# Side-chain replacements in a minibinder against a Chloroflexota protein

The surface covered by our binder ran from the side of a helix, across some strands, and onto a group of loops. It was rich in glycine, which left backbone exposed between hydrophobic leucines and prolines. It belonged to a trypsin-like peptidase domain-containing protein from Chloroflexota, and our sequence may represent just one domain of that protein.

Target sequence: MLPALHAAQVDIRVHVSAMLNVTPFVARQKVGGLVLSKVGTGVGSDEPSLIVTSEHVVWRVPLFLALPGLGRLGEVGEIDVDAQTGEVLADRATLEQIVENAKRLAPNSAL

We began with an 87-residue minibinder with three helices.

Starting sequence: SDKKYAKLAKELDKKVIKVIDDVVDGKITLKQAKQKVKDLAKDFYDKLKKEIPGFKPEQADADLYLKNFMEQFKEYAENEGLIDYNQ

Computed backbone of the complex, before any changes:
Amino acid sequence: MLPALHAAQVDIRVHVSAMLNVTPFVARQKVGGLVLSKVGTGVGSDEPSLIVTSEHVVWRVPLFLALPGLGRLGEVGEIDVDAQTGEVLADRATLEQIVENAKRLAPNSAL
Amino acid sequence: SDKKYAKLAKELDKKVIKVIDDVVDGKITLKQAKQKVKDLAKDFYDKLKKEIPGFKPEQADADLYLKNFMEQFKEYAENEGLIDYNQ
């Protein structure tokens, strides 16, 4: 039996410079409108996070299910918005997965 | 009791969708739609109390559904050109 691996420290430094042309408010509003039209009335959004990589700068908008009388039931996914262009980065497969996640949280398929 | 909740929740969802359709069709204003959805939510809670005795909805969580719908519906209506940002 191999011995347990020890934690290793790494030091990684990254410099990224980008123009933010989209506010978190705008990103959240765009995602909210999309989920209302494509997913359902019980899907809400949380505060976006800025996700910065060497290739992308996006607003990541978390999504949750909240049903009347039951409150917040859990997370159903996330949708990214390009922080430079405002493009909502959600394809059909992404939306279908969010719907399936919501159905698993809802009692007796209340959706 | 889960089945009773699901039936009532589906009925509410259908009625809310009809309110959305009425705004899209120009039959009511966004302001009227907001009031209708508030009234529908009240009716939903009245039915819950009647059909599921002892159900205790979390008040703050009940408001979360309505709050989120109203915010997203305003954005949906603006994106569909049903109301004017400049007005």
């Amino acid at each position: 039996m191999l011995p347990a691996l020890h934690a290793a420290q790494v030091d990684i430094r990254v410099h990224v410079s980008a123009m933010l042309n989209v506010t978190p408010f705008v990103a959240r509003q765009k995602v909210g409108g999309l989920v209302l039209s494509k997913v359902g009335t019980g899907v809400g959004s949380d505060e976006p996070s800025l996700i910065v990589t060497s290739e992308h700068v996006v607003w990541r908008v978390p999504l949750f299910l909240a049903l009347p009388g039951l409150g917040r039931l859990g997370e159903v996914g996330e949708i990214d918005v390009d922080a430079q262009t405002g493009e909502v980065l959600a394809d059909r497969a992404t939306l279908e997965q969010i719907v399936e996640n919501a159905k698993r949280l809802a009692p007796n398929s209340a959706l | 009791s889960d089945k009773k909740y699901a039936k009532l929740a589906k009925e509410l969802d259908k009625k809310v969708i009809k309110v959305i359709d009425d705004v899209v069709d120009g039959k009511i204003t966004l302001k009227q739609a907001k009031q209708k959805v508030k009234d529908l939510a009240k009716d939903f809670y009245d039915k819950l109390k009647k059909e599921i005795p002892g159900f205790k909805p979390e008040q703050a969580d009940a408001d979360l559904y309505l709050k989120n719908f109203m915010e997203q519906f305003k954005e949906y209506a603006e994106n569909e050109g049903l109301i004017d940002y400049n007005q």

Every structure here was predicted, and every change in binding was computed from those structures rather than measured. Each variant was made from the best design so far, the incumbent, and compared with it.

## Phenylalanine 44 to arginine

We started in the binder's second helix, with phenylalanine 44 to arginine. The phenylalanine rested against target Pro68.

Predicted affinity was far lower, and the complex could not be modelled with confidence. An aromatic face suits a proline ring, and a flexible, charged side chain was probably a poor substitute.

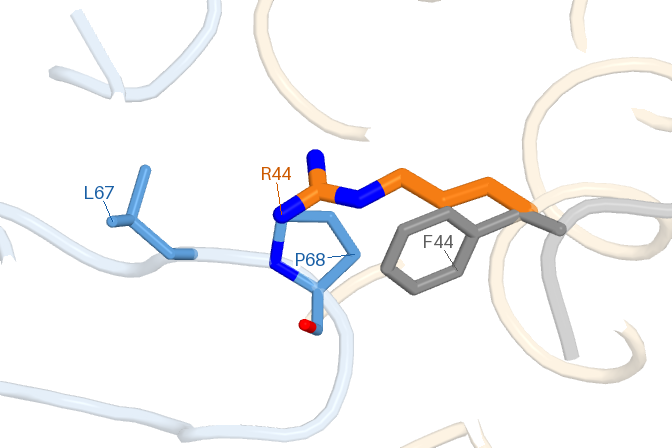
Phenylalanine 44 to arginine, laid onto the earlier pose near target Leu67 and Pro68, with the old side chain gray, the new one orange and target residues blue. The close-ups each come from a single predicted structure, whose polar contacts are dashed; some don't hold up in repeat predictions, and the text doesn't count them.

## Aspartate 13 to glutamate and phenylalanine 55 to leucine

This variant combined aspartate 13 to glutamate with phenylalanine 55 to leucine. The aspartate, in the first helix, hydrogen-bonded to target Thr41, while the phenylalanine, in a loop, touched target Gly69 and Leu70.

The pair was predicted to impair binding, and no reliable pose emerged. A longer acid may have misplaced the hydrogen bond, or leucine may have covered the target loop less well, but we could not separate the two.

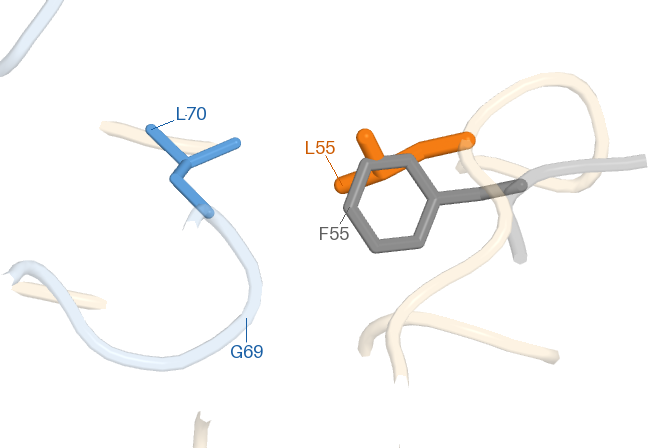
Phenylalanine 55 to leucine, beside target Gly69 and Leu70.

## Glutamine 72 to asparagine

In the third helix came glutamine 72 to asparagine. The glutamine lay against target Gly32 and Leu36 and hydrogen-bonded to the backbone of target Val43.

The modelled interface improved greatly, and this variant became the incumbent. Asparagine kept the same partners, so the contacts alone did not explain the gain. Perhaps an amide on a shorter stalk reached that backbone with less strain.

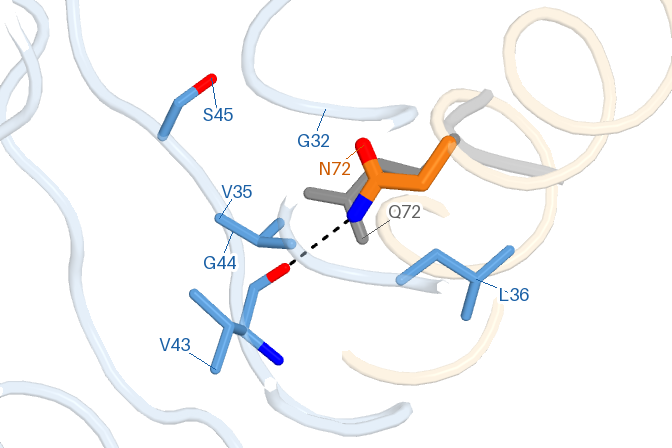
Glutamine 72 to asparagine, among target Gly32, Leu36 and Val43.

## Glutamate 75 to aspartate

One turn along was glutamate 75 to aspartate. The glutamate touched Gln29, Lys30 and Gly33 on the target helix.

Predicted affinity was higher, and the replacement was carried forward. Aspartate touched only target Gln29, and binder Asp61 lost contact with target Gly71. The shorter acid may have fitted more comfortably beside the helix, though the contacts offered no clear reason.

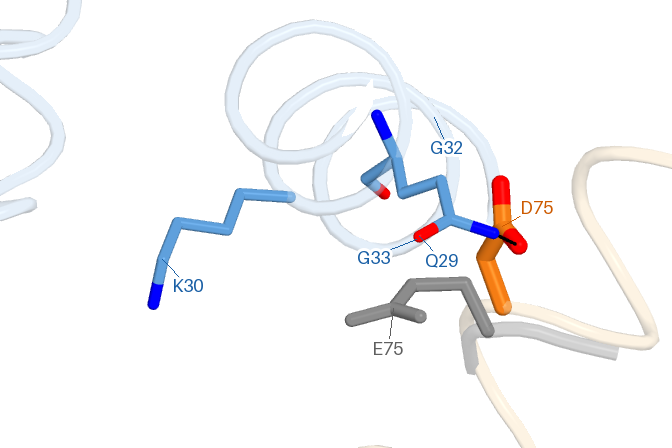
Glutamate 75 to aspartate, beside target Gln29, Lys30 and Gly33.

## Aspartate 2 to leucine

Near the binder's amino terminus we had aspartate 2 to leucine. The aspartate only grazed target Pro107 and Asn108.

Predicted affinity was essentially unchanged, and the incumbent stayed. Leucine settled against both residues, and binder Tyr45 and Asp61 gained contacts too. Extra packing at this edge apparently counted for little.

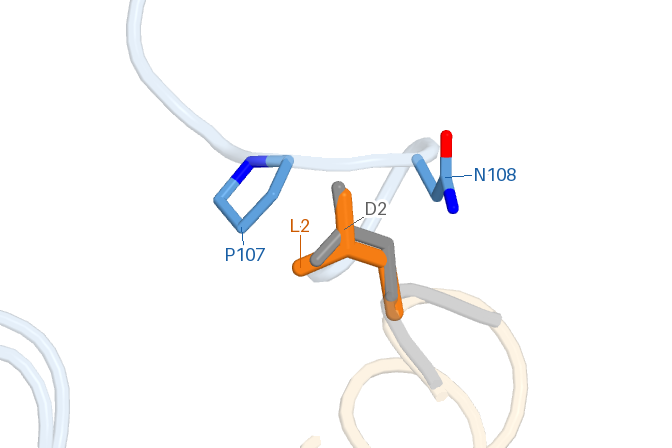
Aspartate 2 to leucine, near target Pro107 and Asn108.

## Phenylalanine 55 to asparagine

Back in the binder's loop, the replacement was phenylalanine 55 to asparagine. In the incumbent, the ring leaned on target Leu70.

The modelled interface deteriorated sharply. Asparagine found no lasting partner on the target, and contacts shifted along all three binder helices. A large hydrophobic group here probably helped to seat the loop, or to support the binder's own fold.

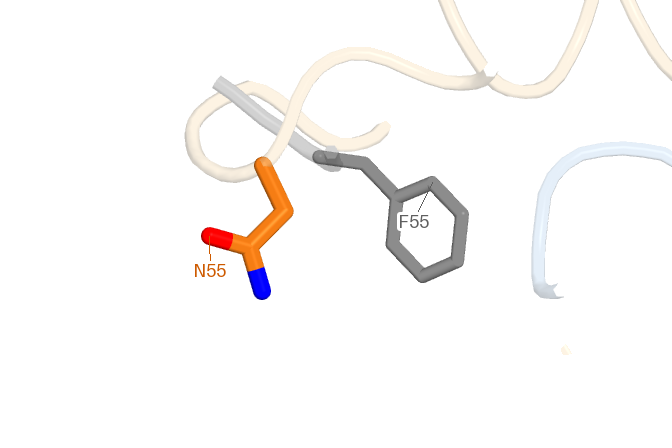
Phenylalanine 55 to asparagine, with the old binder laid onto the new pose and no target residue near enough to draw.

## Tyrosine 65 to glutamine and aspartate 75 to methionine

Two third-helix replacements came together, tyrosine 65 to glutamine and aspartate 75 to methionine. The tyrosine hydrogen-bonded to target Thr41 and also touched target Gly42, Ala66, Leu67 and Pro68. The aspartate met target Gln29.

Together they were predicted to impair binding severely, leaving no trustworthy pose. Losing such a well-connected ring was a plausible cause, although the methionine could have contributed.

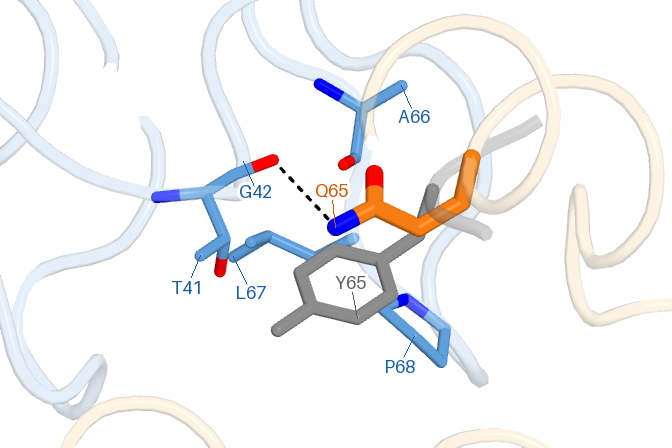
Tyrosine 65 to glutamine, among target Thr41, Gly42, Ala66 and Pro68.

## Alanine 6 to valine

In the first helix, alanine 6 to valine enlarged a residue that sat against target Asn108 and Ala110.

Predicted binding held about level, so alanine remained. Valine merely brushed target Pro107, and binder Lys10 let go of target Ala110, while binder Tyr45 and Asp61 picked up contacts. The gains and losses may have cancelled.

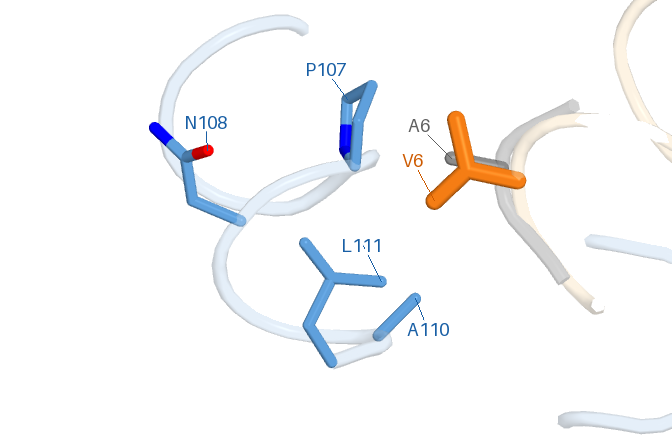
Alanine 6 to valine, near target Pro107, Asn108 and Ala110.

## Asparagine 72 to tyrosine

Next was asparagine 72 to tyrosine. The asparagine nestled against target Gly32 and Leu36 and bonded to the backbone of target Val43.

Predicted affinity was much lower, and the binder's placement became uncertain. A site that preferred asparagine to glutamine probably had no room for an aromatic ring.

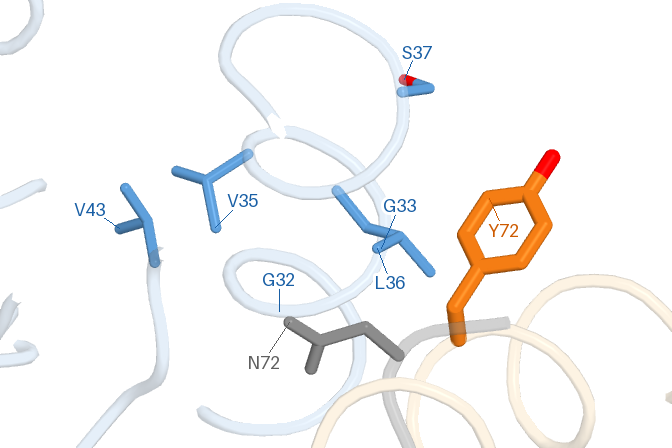
Asparagine 72 to tyrosine, among target Gly32, Leu36 and Val43.

## Asparagine 72 to isoleucine

Asparagine 72 to isoleucine put a compact hydrocarbon where the amide had met target Gly32, Leu36 and Val43.

The modelled interface deteriorated greatly. Isoleucine kept only target Leu36, and the backbone hydrogen bond disappeared. Binder Tyr65 and Asn68 also lost target Gly42 and Gly44, respectively. Taken together, the variants suggested that this position needed both small size and a hydrogen-bonding group.

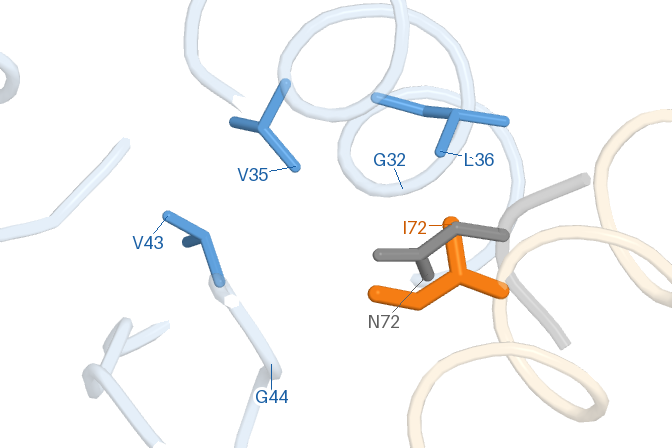
Asparagine 72 to isoleucine, beside target Gly32, Leu36, Val43 and Gly44.

## Alanine 9 to glutamate

Alanine 9 to glutamate added a charge to the first helix, where the alanine made only glancing contact with target Ala110.

This was predicted to impair binding. Yet glutamate touched target Ser109 and Ala110 and hydrogen-bonded to the latter's backbone. Meanwhile, binder Tyr5 lost target Pro107, and binder Ala6 lost target Ala110. The new bond may not have paid for disturbing those neighbours and stripping water from a carboxylate.

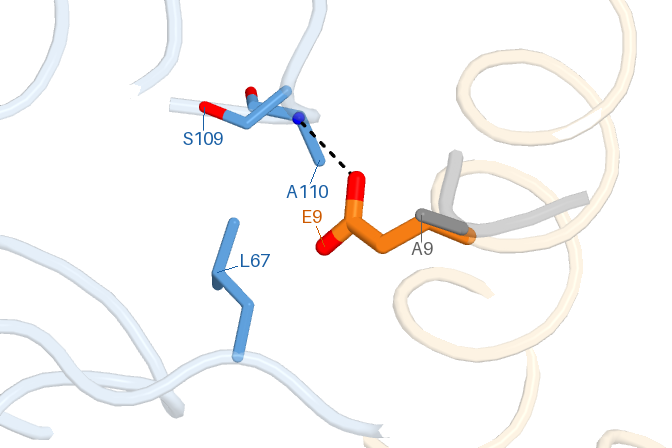
Alanine 9 to glutamate, near target Leu67, Ser109 and Ala110.

## Tyrosine 65 to arginine

Then came tyrosine 65 to arginine. The tyrosine spanned two stretches of the target, Thr41 to Gly42 and Ala66 to Pro68.

Computed affinity was far lower, with no dependable pose to inspect. Arginine offered length and hydrogen-bond donors, but it likely could not replace a neutral aromatic ring on this uncharged patch.

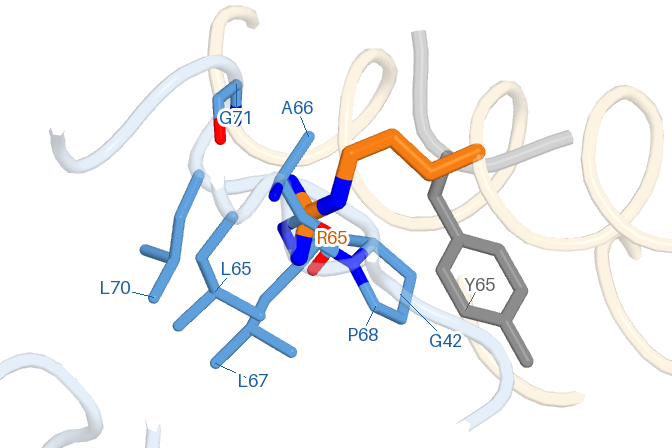
Tyrosine 65 to arginine, laid onto the earlier pose near target Gly42, Ala66, Leu67 and Pro68.

## Tyrosine 76 to glutamine

Late in the third helix we had tyrosine 76 to glutamine. The tyrosine covered target Leu36 and Ser37.

The replacement was predicted to impair binding greatly. Glutamine still reached target Leu36 but no longer Ser37. A broad ring presumably covered this face of the target helix better than a narrow, polar chain.

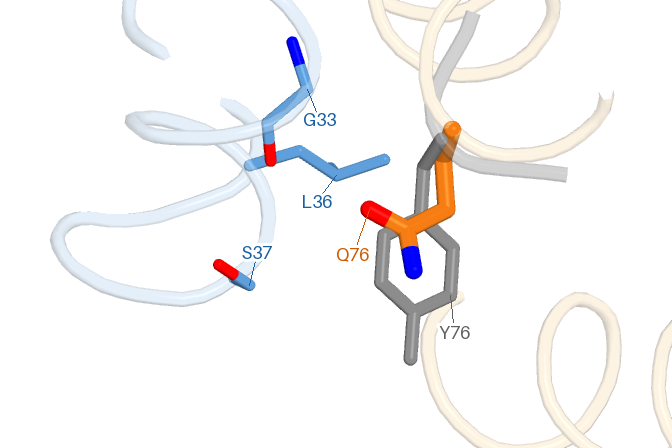
Tyrosine 76 to glutamine, beside target Gly33, Leu36 and Ser37.

## Tyrosine 5 to phenylalanine

Tyrosine 5 to phenylalanine removed a hydroxyl from the first helix. The tyrosine touched target Leu67, Leu70, Pro107 and Ala110 and hydrogen-bonded to the backbone of target Pro68.

Predicted affinity came out far lower. Phenylalanine still lay among target Leu67, Leu70, Ala106 and Pro107, but the hydrogen bond was gone, and binder Ala6 and Lys10 both lost target Ala110. The hydroxyl probably held this end of the helix in register.

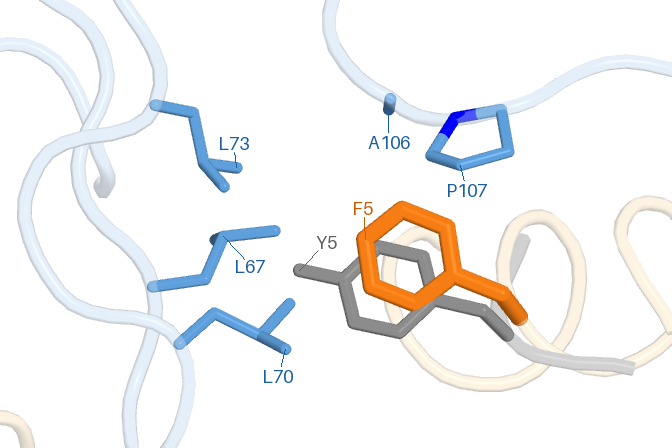
Tyrosine 5 to phenylalanine, with the old binder laid onto the new pose near target Leu67, Leu70 and Pro107.

## Tyrosine 65 to valine

Tyrosine 65 to valine offered a small hydrophobic group in place of the ring that bonded to target Thr41 and reached across to target Pro68.

The modelled interface deteriorated severely, and no convincing pose remained. Valine was probably too short to bridge the site. All the variants here were consistent with a need for tyrosine's ring, its hydroxyl, or both.

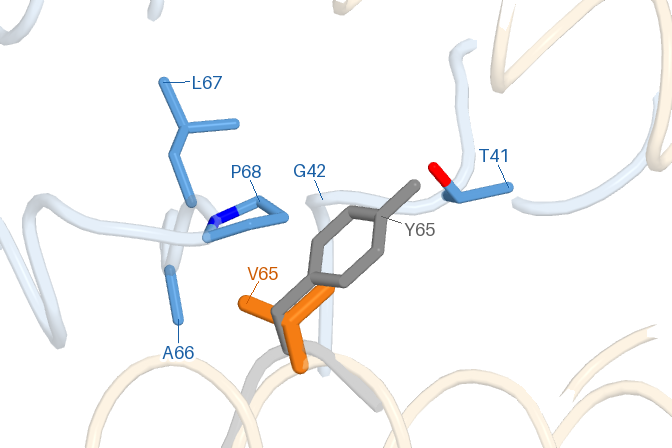
Tyrosine 65 to valine, among target Thr41, Gly42, Ala66 and Pro68.

## Aspartate 2 to arginine and phenylalanine 69 to tryptophan

This variant paired aspartate 2 to arginine with phenylalanine 69 to tryptophan. The aspartate skimmed target Pro107 and Asn108, and the phenylalanine, in the third helix, touched target Leu36 and Thr41.

Predicted affinity was lower. Arginine stayed just as peripheral, while tryptophan kept target Thr41 but lost Leu36. The larger ring may have fitted poorly, although neither replacement was tested alone.

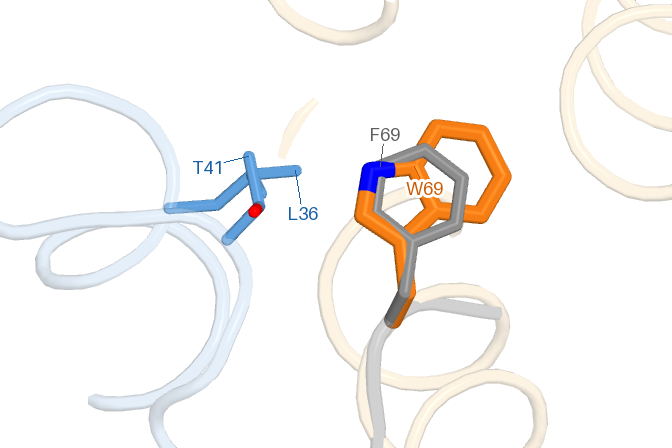
Phenylalanine 69 to tryptophan, beside target Leu36 and Thr41.

## Phenylalanine 73 to leucine and glutamate 78 to tyrosine

In the third helix, phenylalanine 73 to leucine came with glutamate 78 to tyrosine. The phenylalanine rested on target Leu36, and the glutamate had no consistent target partner.

The pair was predicted to improve binding greatly and gave us a new incumbent. Leucine retained target Leu36, and tyrosine reached target Gln29. Elsewhere, binder Val16 gained target Thr41, while binder Phe55 lost target Leu70, among other shifts. Leucine may have eased the packing, or tyrosine may have extended the interface, but the credit belonged to the pair.

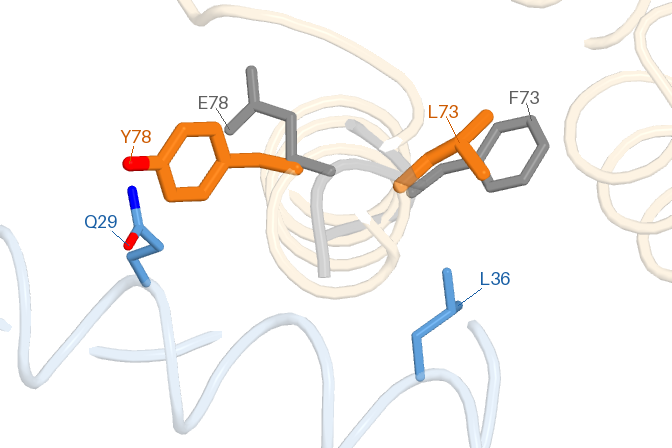
Phenylalanine 73 to leucine and glutamate 78 to tyrosine, with target Gln29 and Leu36.

## Lysine 10 to arginine

Lysine 10 to arginine preserved a positive charge in the first helix, where the lysine touched target Ala110.

The modelled interface was about as good as before, and lysine was retained. Arginine traded that contact for a hydrogen bond to the backbone of target Ser109, apparently an even exchange.

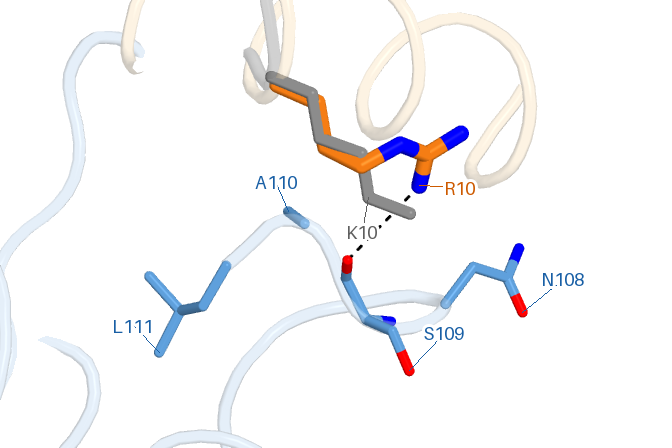
Lysine 10 to arginine, near target Ser109 and Ala110.

## Leucine 64 to isoleucine

Leucine 64 to isoleucine moved a side-chain branch in the third helix. The leucine sat against target Ala66.

Computed affinity was lower. Isoleucine only grazed target Phe64, Ala66 and Arg72, and contacts shifted around the target's Pro68 loop. Branching nearer the backbone likely made close packing harder.

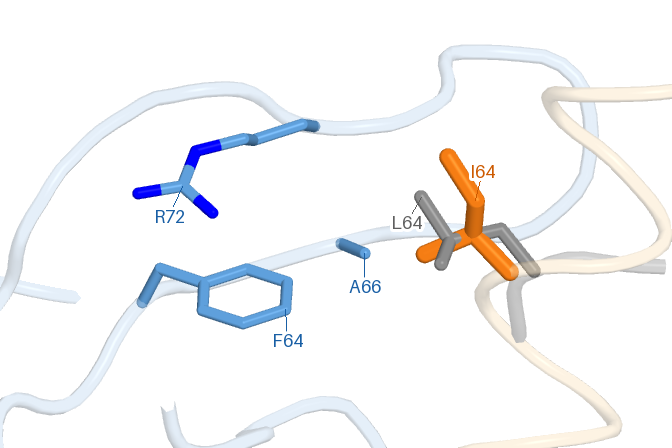
Leucine 64 to isoleucine, beside target Phe64, Ala66 and Arg72.

## The final design and what this target wanted

The best design carried glutamine 72 to asparagine, glutamate 75 to aspartate, phenylalanine 73 to leucine and glutamate 78 to tyrosine. Its predicted affinity was far higher than that of the start, and its interface was modelled confidently.

Final sequence: SDKKYAKLAKELDKKVIKVIDDVVDGKITLKQAKQKVKDLAKDFYDKLKKEIPGFKPEQADADLYLKNFMENLKDYAYNEGLIDYNQ

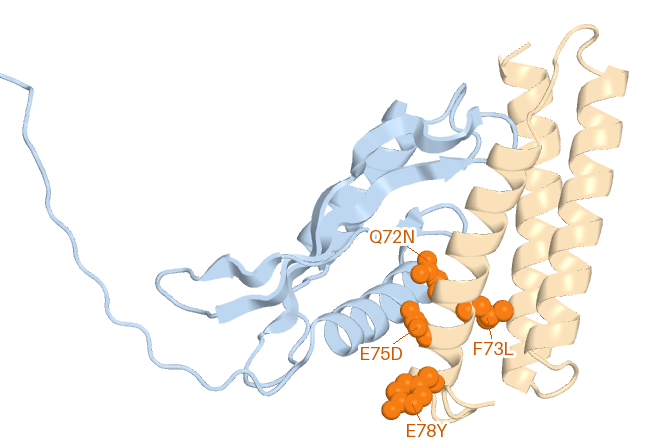
The whole final complex, with the target pale blue, the binder pale orange and side chains that differ from the start as orange spheres.

Along the target's loops, the predictions favored aromatic binder residues: tyrosines at 5 and 65, hydrogen-bonded to the target's Pro68 backbone and Thr41 respectively, and phenylalanines at 44 and 55. Against the target's strand, they preferred leucine to isoleucine at binder position 64.

Along the target's helix, they favored a short amide at binder position 72, a short acid at 75 and tyrosine at 76. Binder Leu73 and Tyr78 were supported as a pair, and the case for keeping binder Asp13 and Phe69 also rested on paired replacements. Binder positions 2, 6 and 10 tolerated the single replacements tried.

The predictions argued against trading the key rings for charged or smaller side chains, putting a bulky or purely hydrophobic residue at binder position 72, and adding glutamate at 9. Overall, they favored a binder that laid rings over this glycine-rich surface and met its exposed backbone with polar groups of just the length needed.